# Side-chain recognition between a minibinder and a DOPA 4,5-dioxygenase family protein

The starting design is a 94-residue minibinder that sits against a loop-rich surface of its target, a DOPA 4,5-dioxygenase family protein from Pseudomonadota.

Target sequence: MSEQFPALRALTEIFHYHIHVYYDETSRARAVKLHALIGERFAVQLGRFFDQPVGPHTMAQYEIGFFADQFAQLVPWLMLNHFDLPILLHPNTDQEREDHRGSSFWLGQPVPLLLERLDVSLIAAGHAEPRAVTINSTPTVQA

Starting binder sequence: RTRNLSLSSKSFDLVIEAIKEAKGSDEDVEDIYEVELSYEEFKAFVAAFEKKVEENPGSPDIERRRSILRQLQFALEVFEKEIGKEGRIRIIPN

Folding the sequences together gives this model.
Amino acid sequence: MSEQFPALRALTEIFHYHIHVYYDETSRARAVKLHALIGERFAVQLGRFFDQPVGPHTMAQYEIGFFADQFAQLVPWLMLNHFDLPILLHPNTDQEREDHRGSSFWLGQPVPLLLERLDVSLIAAGHAEPRAVTINSTPTVQA
Amino acid sequence: RTRNLSLSSKSFDLVIEAIKEAKGSDEDVEDIYEVELSYEEFKAFVAAFEKKVEENPGSPDIERRRSILRQLQFALEVFEKEIGKEGRIRIIPN
């Protein structure tokens, strides 16, 4: 019996990354603090706070976008400093639903996602375009 | 039938602001978490967005706005082919 393996996907499919930091009313202060700490240390795009569920997210959260050059410092820093907040990390490719489902990982307890709200058939050619992340932080603190 | 167009957080903000401008609304973008449009409303919005891009080539974030325009035009094609003109599209952050 021969084994069959899926074709490998190239790293060049990844345009950039998102994390989502989840919170509720009792943990919001920690999420606010973490938002500031990340922006002070890393070159990222800081997203706004969505204090109610939105999109595929079933909890309040904010999004942070970043490029691969931050990955090796930001991700380990979050492993140590996520303040017990759930964090979703995913790449951005042309496969939006898979990016949130199989190509992602979590710090802390995973949050249920409504993946059916990510309509794959509406993924436009420029959806994961490299210009979808624009750095808006000015890091001044060594991580 | 309602289908979702999902956008990154900053692209979502730009689109919501453009929809507000087209409607003359003064509601704060931070109070808007999603917008649902009929086919005719979406088609009219895409046309208005395209006109703004064409008329303002030097505006801030013009390259992101051009990218969004391509996504909106693609979504309109999907709307016509797969959702049908009696359907709706919902714009959400991803």
């Amino acid at each position: 019996m021969s084994e069959q393996f899926p074709a490998l996907r190239a790293l060049t499919e990844i345009f950039h990354y998102h994390i989502h930091v989840y919170y509720d009313e009792t943990s919001r202060a920690r999420a606010v603090k973490l938002h500031a700490l990340i922006g002070e240390r890393f070159a990222v795009q800081l997203g706004r706070f969505f204090d109610q569920p939105v999109g595929p997210h079933t909890m309040a959260q904010y999004e942070i976008g970043f490029f691969a050059d931050q990955f090796a410092q930001l991700v380990p820093w979050l492993m140590l400093n996520h303040f017990d907040l759930p964090i979703l990390l995913h790449p951005n490719t042309d496969q939006e639903r898979e990016d949130h489902r199989g190509s992602s990982f979590w710090l802390g307890q995973p949050v249920p996602l409504l993946l059916e709200r990510l309509d794959v058939s509406l993924i436009a050619a420029g959806h994961a375009e490299p210009r979808a992340v624009t750095i808006n932080s000015t890091p001044t603190v060594q991580a | 039938r309602t289908r979702n167009l999902s956008l990154s957080s900053k692209s979502f903000d730009l689109v919501i602001e453009a929809i507000k401008e087209a409607k003359g609304s003064d509601e704060d973008v931070e109070d808007i978490y999603e917008v649902e449009l009929s086919y005719e409303e979406f088609k009219a919005f895409v046309a208005a967005f395209e006109k703004k891009v064409e008329e303002n080539p030097g505006s801030p974030d013009i390259e992101r706005r051009r990218s969004i325009l391509r996504q909106l035009q693609f979504a309109l094609e999907v709307f016509e082919k797969e959702i049908g003109k009696e359907g709706r599209i919902r714009i959400i952050p991803n």

The binder's first helix meets target Q45, R48, F50 and E63, while the loop carrying binder Y33 runs along target R48 to V54. The third helix lies beside the target stretch from L122 to T134. The binder's strands and C-terminal residue reach target G55, H57, E96 and R117.

All structures and outcomes here are computed predictions, plausible but not verified by measurement. Each mutant is made from and compared with the template, the best design up to that point.

## 1. S to Y at position 67

Binder S67, in the third helix, only grazes target E129. In the prediction, the change to tyrosine seems to hurt badly.

The mutant cannot be placed reliably on the target, so its contacts are unknown. A large ring may simply not fit where the small serine sits. The template keeps S67.

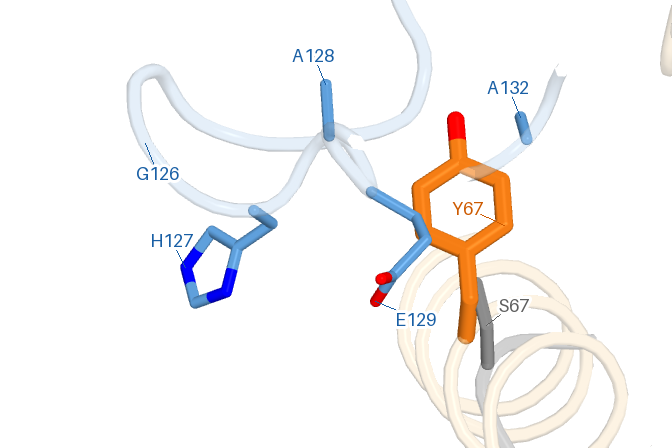
S to Y at position 67, with the old side chain in gray, the new one in orange, and target residues including H127, E129 and A132 in blue. The close-ups each come from a single predicted structure, whose polar contacts are dashed; a bond that most other predictions lack is treated as absent in the text.

## 2. I to A at position 32

Binder I32 lies in a loop and hydrogen-bonds to target R48 through its backbone. According to the prediction, the alanine mutant binds far worse than the template.

No dependable bound arrangement emerges. Since alanine offers the same backbone groups, a plausible inference is that the isoleucine side chain supports the loop's shape from within the binder. I32 stays.

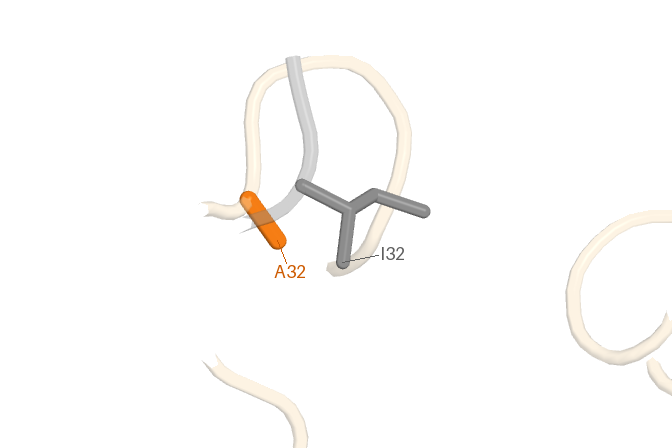
I to A at position 32, with no target residue near enough to be drawn.

## 3. K to Y at position 10

Binder K10, in the first helix, rests against target Q45. The tyrosine form is predicted to perform better against the target than the template.

Y10 keeps that contact and also reaches target T134. Its flat ring probably offers these uncharged polar residues a broader, firmer surface than a flexible lysine does. This mutant becomes the template.

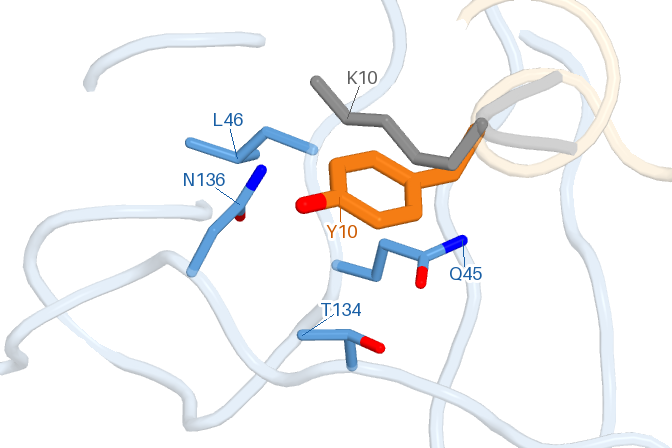
K to Y at position 10, beside target Q45, L46, T134 and N136.

## 4. Y to E at position 33

The binder's loop residue Y33 lies against target F50, D51, Q52 and V54 and hydrogen-bonds to the D51 backbone. The change to glutamate seems to weaken predicted binding.

E33 touches only target Q52 and V54, and the hydrogen bond is gone. A carboxylate is likely a poor substitute for a ring beside the target's hydrophobic F50 and acidic D51. Y33 is retained.

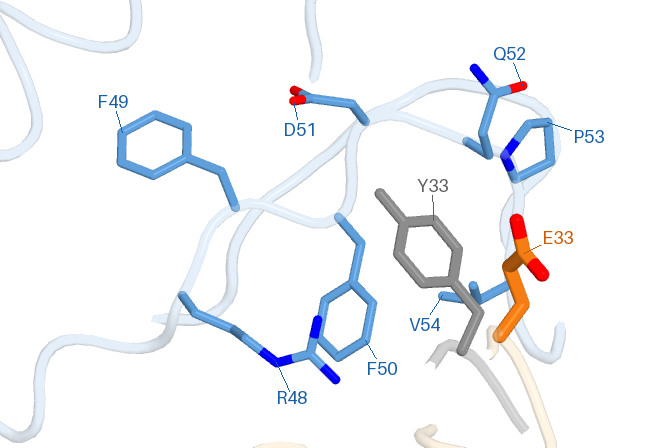
Y to E at position 33, with the target segment from R48 to V54.

## 5. Y to P at position 10

Binder Y10 contacts target Q45 and T134 from the first helix. According to the prediction, the proline mutant binds less well than the template.

P10 touches target Q45 alone. Proline lacks both the aromatic surface and a backbone amide hydrogen, so it probably covers less of the target and may also disturb the helix. The template keeps Y10.

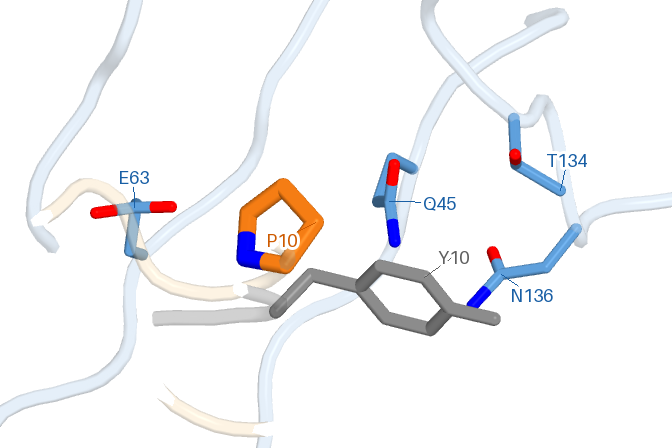
Y to P at position 10, near target Q45, E63, T134 and N136.

## 6. Q to M at position 71

Binder Q71, in the third helix, leans on target H127. Against the target, the modelled methionine form performs on a par with the template.

M71 merely brushes the histidine, while binder R3 gains packing against target D119. Exchanging an amide for a nonpolar thioether at no evident cost suggests that polarity matters little here. The mutation is not carried forward.

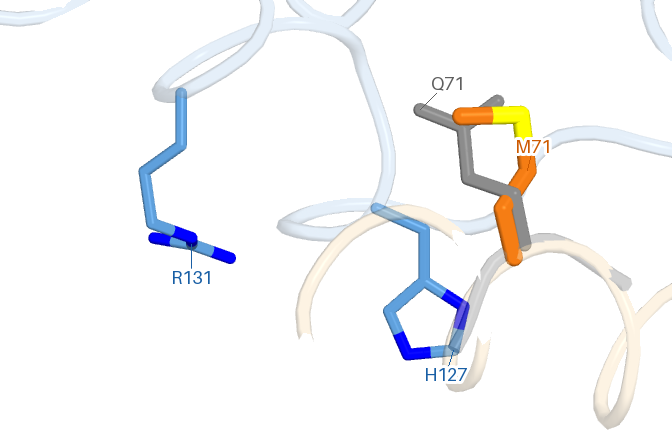
Q to M at position 71, with target H127 and R131.

## 7. R to Y at position 64

From the third helix, binder R64 hydrogen-bonds to target Q45, T134 and the A132 backbone, and lies against A132 and V133. The change to tyrosine seems to do little to predicted binding.

Y64 keeps the backbone bond and covers target A132 through T134, but no longer bonds to Q45 or T134. Binder Y10 and Q71 lose their contacts with target T134 and H127, while binder N4 and D13 gain contacts with target D119 and R48. Gains and losses may cancel, and the template is unchanged.

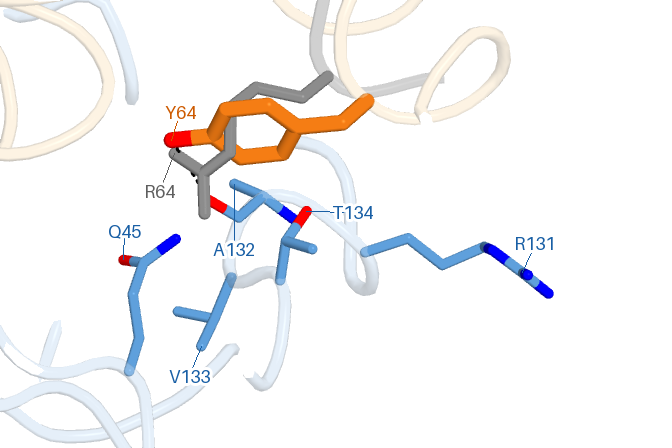
R to Y at position 64, beside target Q45 and R131 through T134.

## 8. R to H at position 70

Binder R70, also in the third helix, has no consistent partner on the target in this template. According to the prediction, the histidine mutant binds about as well as the template.

H70 settles against target H127, while binder Q71 shifts from that residue to target P130. One side chain appears to take over another's contact with little net benefit. R70 stays.

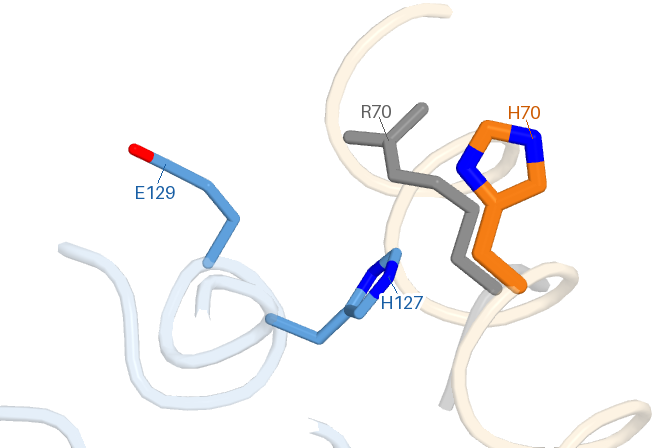
R to H at position 70, with target H127 and E129.

## 9. F to W at position 12

Binder F12, in the first helix, sits against target F50. The tryptophan form is expected to perform worse against the target than the template.

W12 still meets target F50, but target R48 loses its salt bridge with binder D13 and its hydrogen bond to the binder's I32 backbone. New contacts, including a hydrogen bond from binder S9 to target E63, do not compensate. The larger ring probably displaces the neighbouring groups that hold the arginine. F12 is retained.

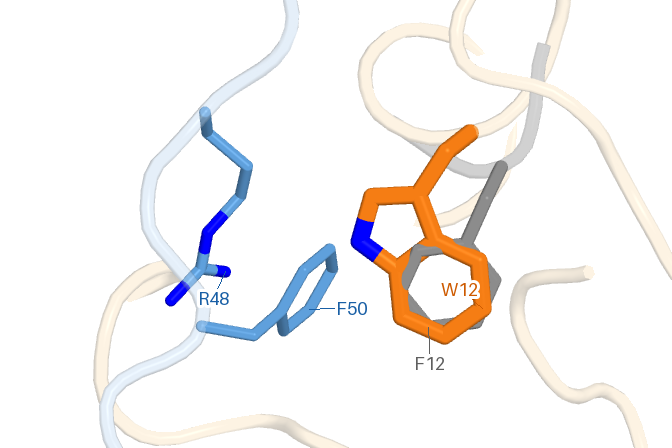
F to W at position 12, beside target R48 and F50.

## 10. R to Q at position 64

Binder R64 links target Q45, T134 and the A132 backbone by hydrogen bonds while touching A132 and V133. The change to glutamine seems to help predicted binding.

Q64 still bonds to target Q45 and T134 and rests on A132, but its backbone partner is now T134. Binder D13 and A75 gain packing with target R48 and L122, while binder Y10 and Q71 let go of target T134 and H127.

An amide can both donate and accept hydrogen bonds, and its shorter reach may let the helix seat more comfortably against this polar loop. The mutant becomes the template, carrying both Y10 and Q64.

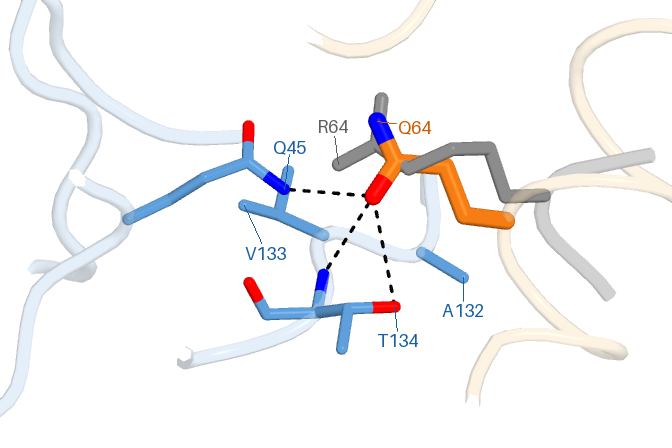
R to Q at position 64, with target Q45, A132, V133 and T134.

## 11. Q to W at position 71

In the new template, binder Q71 makes only glancing contact with target R131. According to the prediction, the tryptophan mutant binds much as the template does.

W71 spreads over target H127, E129 and P130 and hydrogen-bonds to the H127 backbone. Other contacts form too, but binder R70 loses a salt bridge it makes with target E129 in the template, and binder A75 leaves target L122. The ring apparently rearranges this region without improving it. Q71 stays.

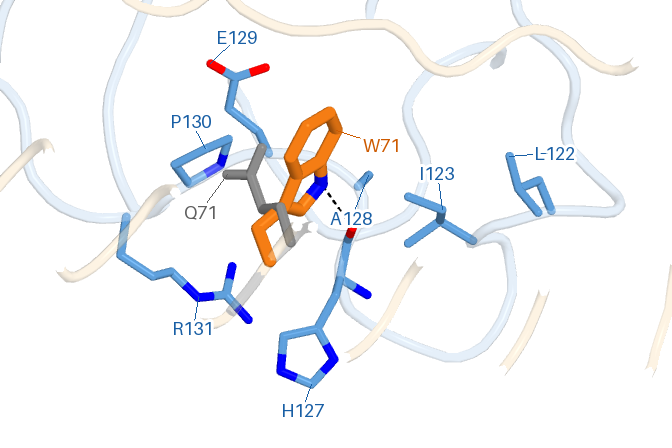
Q to W at position 71, near target L122 and H127 through R131.

## 12. Q to N at position 64

Binder Q64 touches target A132 and hydrogen-bonds to target Q45 and to the side chain and backbone of T134. Against the target, the modelled asparagine form performs worse than the template.

N64 keeps only the contact with target A132, although binder Y10 regains target T134. The amide is the same but sits on a chain one methylene shorter, so insufficient reach is the likely cause. The template keeps Q64.

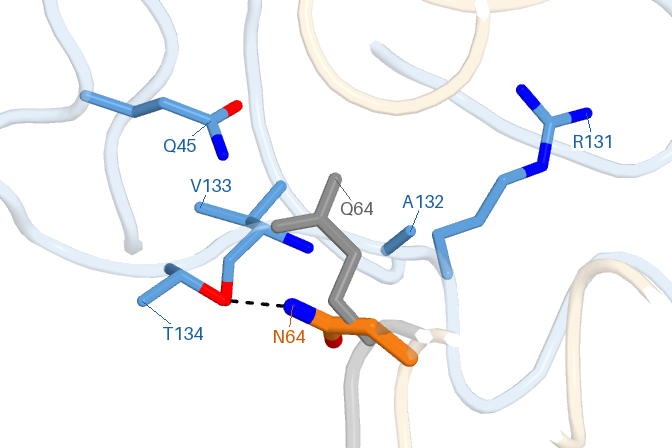
Q to N at position 64, with target residues including Q45, A132 and T134.

## 13. P to T at position 60

Binder P60, in the loop before the third helix, just skims target T134. The change to threonine seems to leave predicted binding about the same.

T60 is similarly peripheral, and its hydroxyl gains no target partner. Proline's rigidity appears dispensable here, but the mutation is not adopted.

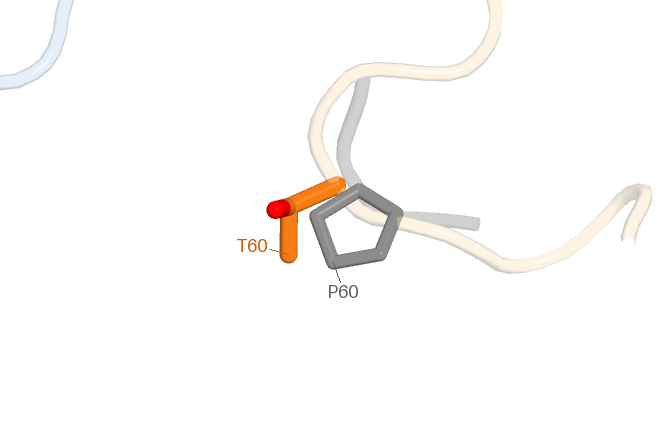
P to T at position 60, with no target residue close enough to be shown.

## 14. A to K at position 75

Binder A75, in the third helix, nestles against L122 in a target helix. According to the prediction, the lysine mutant binds more weakly than the template.

K75 gives up that contact and only brushes target D119, forming no salt bridge. Binder L5 also loses target L122. A long, charged side chain probably disrupts this small hydrophobic cluster. A75 is retained.

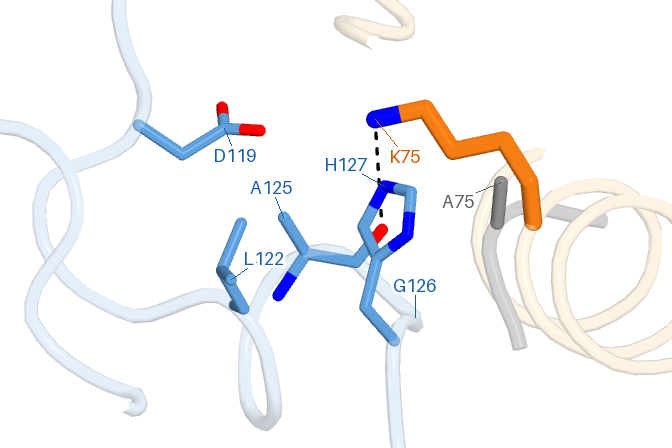
A to K at position 75, near target D119, L122 and A125 through H127.

## 15. Q to V at position 71

Binder Q71 lies at the fringe of target R131. Against the target, the valine form is predicted to perform on a par with the template.

V71 and binder L7 meet target P130, and binder S8 hydrogen-bonds to target E129. As with tryptophan, binder R70 and A75 lose target E129 and L122. Similar outcomes for methionine, tryptophan and valine suggest that this target loop adapts to varied side chains. Q71 stays.

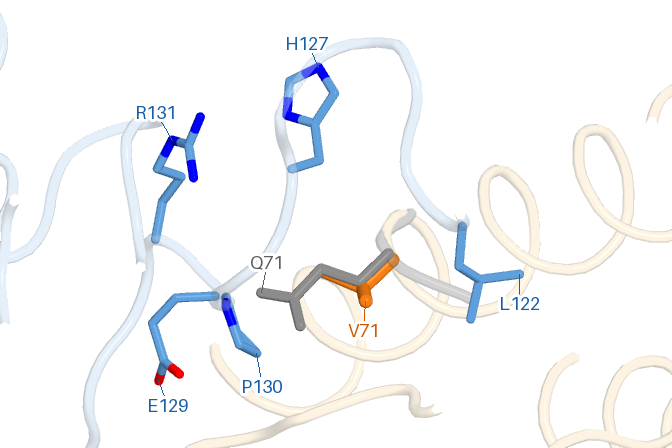
Q to V at position 71, with target L122, H127, E129, P130 and R131.

## 16. V to I at position 29

The backbone of binder V29, a loop residue, hydrogen-bonds to target R48. The change to isoleucine seems to make no real difference in the prediction.

I29 keeps the bond, which presumably is indifferent to an extra side-chain carbon. Binder R90 no longer sits close to the similarly charged target R117, but no benefit shows. The template keeps V29.

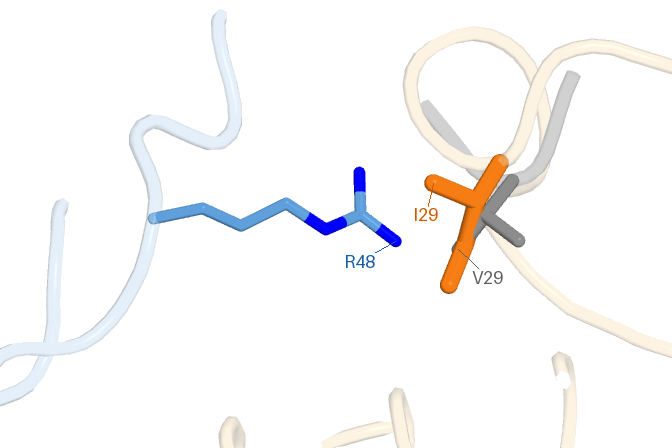
V to I at position 29, beside target R48.

## 17. F to Q at position 74

Binder F74, in the third helix, lies against target H127. According to the prediction, the glutamine mutant binds about as strongly as the template.

Q74 touches target A124 instead, and binder D61 gains a hydrogen bond to target T134. Either the aromatic contact contributes little or the new contacts offset its loss. F74 stays.

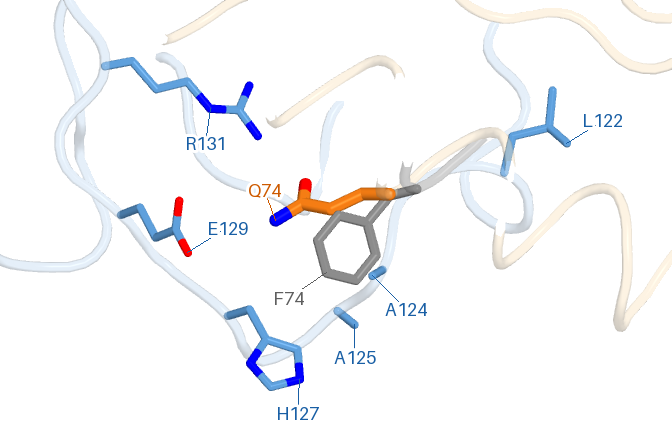
F to Q at position 74, with target residues including L122, A124 and H127.

## 18. Y to W at position 10

In this template, binder Y10 rests on target Q45 alone. Against the target, the tryptophan form is predicted to perform worse than the template.

W10 touches target H18, Q45, G47, E63, I64 and G65 and hydrogen-bonds to Q45, while binder S9 adjusts its contacts nearby. Binder Q64, however, loses its bonds to target Q45 and the T134 backbone. The larger ring probably competes with Q64, gaining surface at the expense of more useful interactions. Y10 is retained.

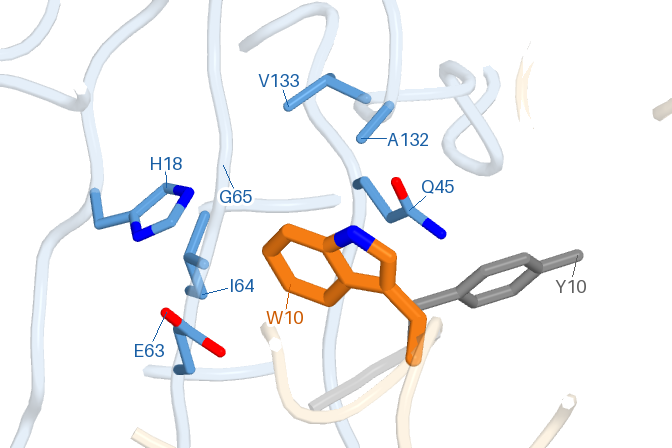
Y to W at position 10, with target residues including H18, Q45 and E63.

## The resulting design

The best design is mutant 10, which combines K to Y at position 10 with R to Q at position 64. It is predicted to bind far better than the starting design, and its interface is modelled with confidence.

Final binder sequence: RTRNLSLSSYSFDLVIEAIKEAKGSDEDVEDIYEVELSYEEFKAFVAAFEKKVEENPGSPDIEQRRSILRQLQFALEVFEKEIGKEGRIRIIPN

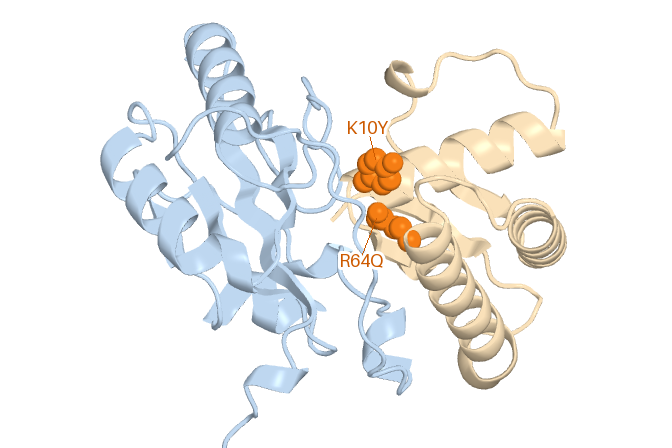
The whole final complex, with the target in pale blue, the binder in pale orange, and the mutated binder side chains Y10 and Q64 as orange spheres.

## What this target wants from a binder

Around target Q45 and T134, the predictions favor a medium-sized aromatic ring at binder position 10 and an amide with glutamine's reach at position 64. Along the target loop from R48 to V54, they favor phenylalanine at binder position 12, tyrosine at 33 and a substantial hydrophobic side chain such as isoleucine at 32. Facing target L122, they favor a small nonpolar residue at position 75.

The modelled interface also includes salt bridges from binder D13 and E34 to target R48 and R117, and hydrogen bonds from binder S6 and N94 to target E96, though none of these positions is mutated. Binder positions 29, 60, 70, 71 and 74 tolerate the substitutions tried without clear gain.

The predictions disfavor tyrosine at binder position 67 and alanine at 32 most strongly. They also argue against proline at 10, tryptophan at 10 or 12, glutamate at 33, asparagine at 64 and lysine at 75. Overall, they favor side chains that fit while preserving the polar contacts to target Q45, R48 and T134 over those that merely touch more of the target.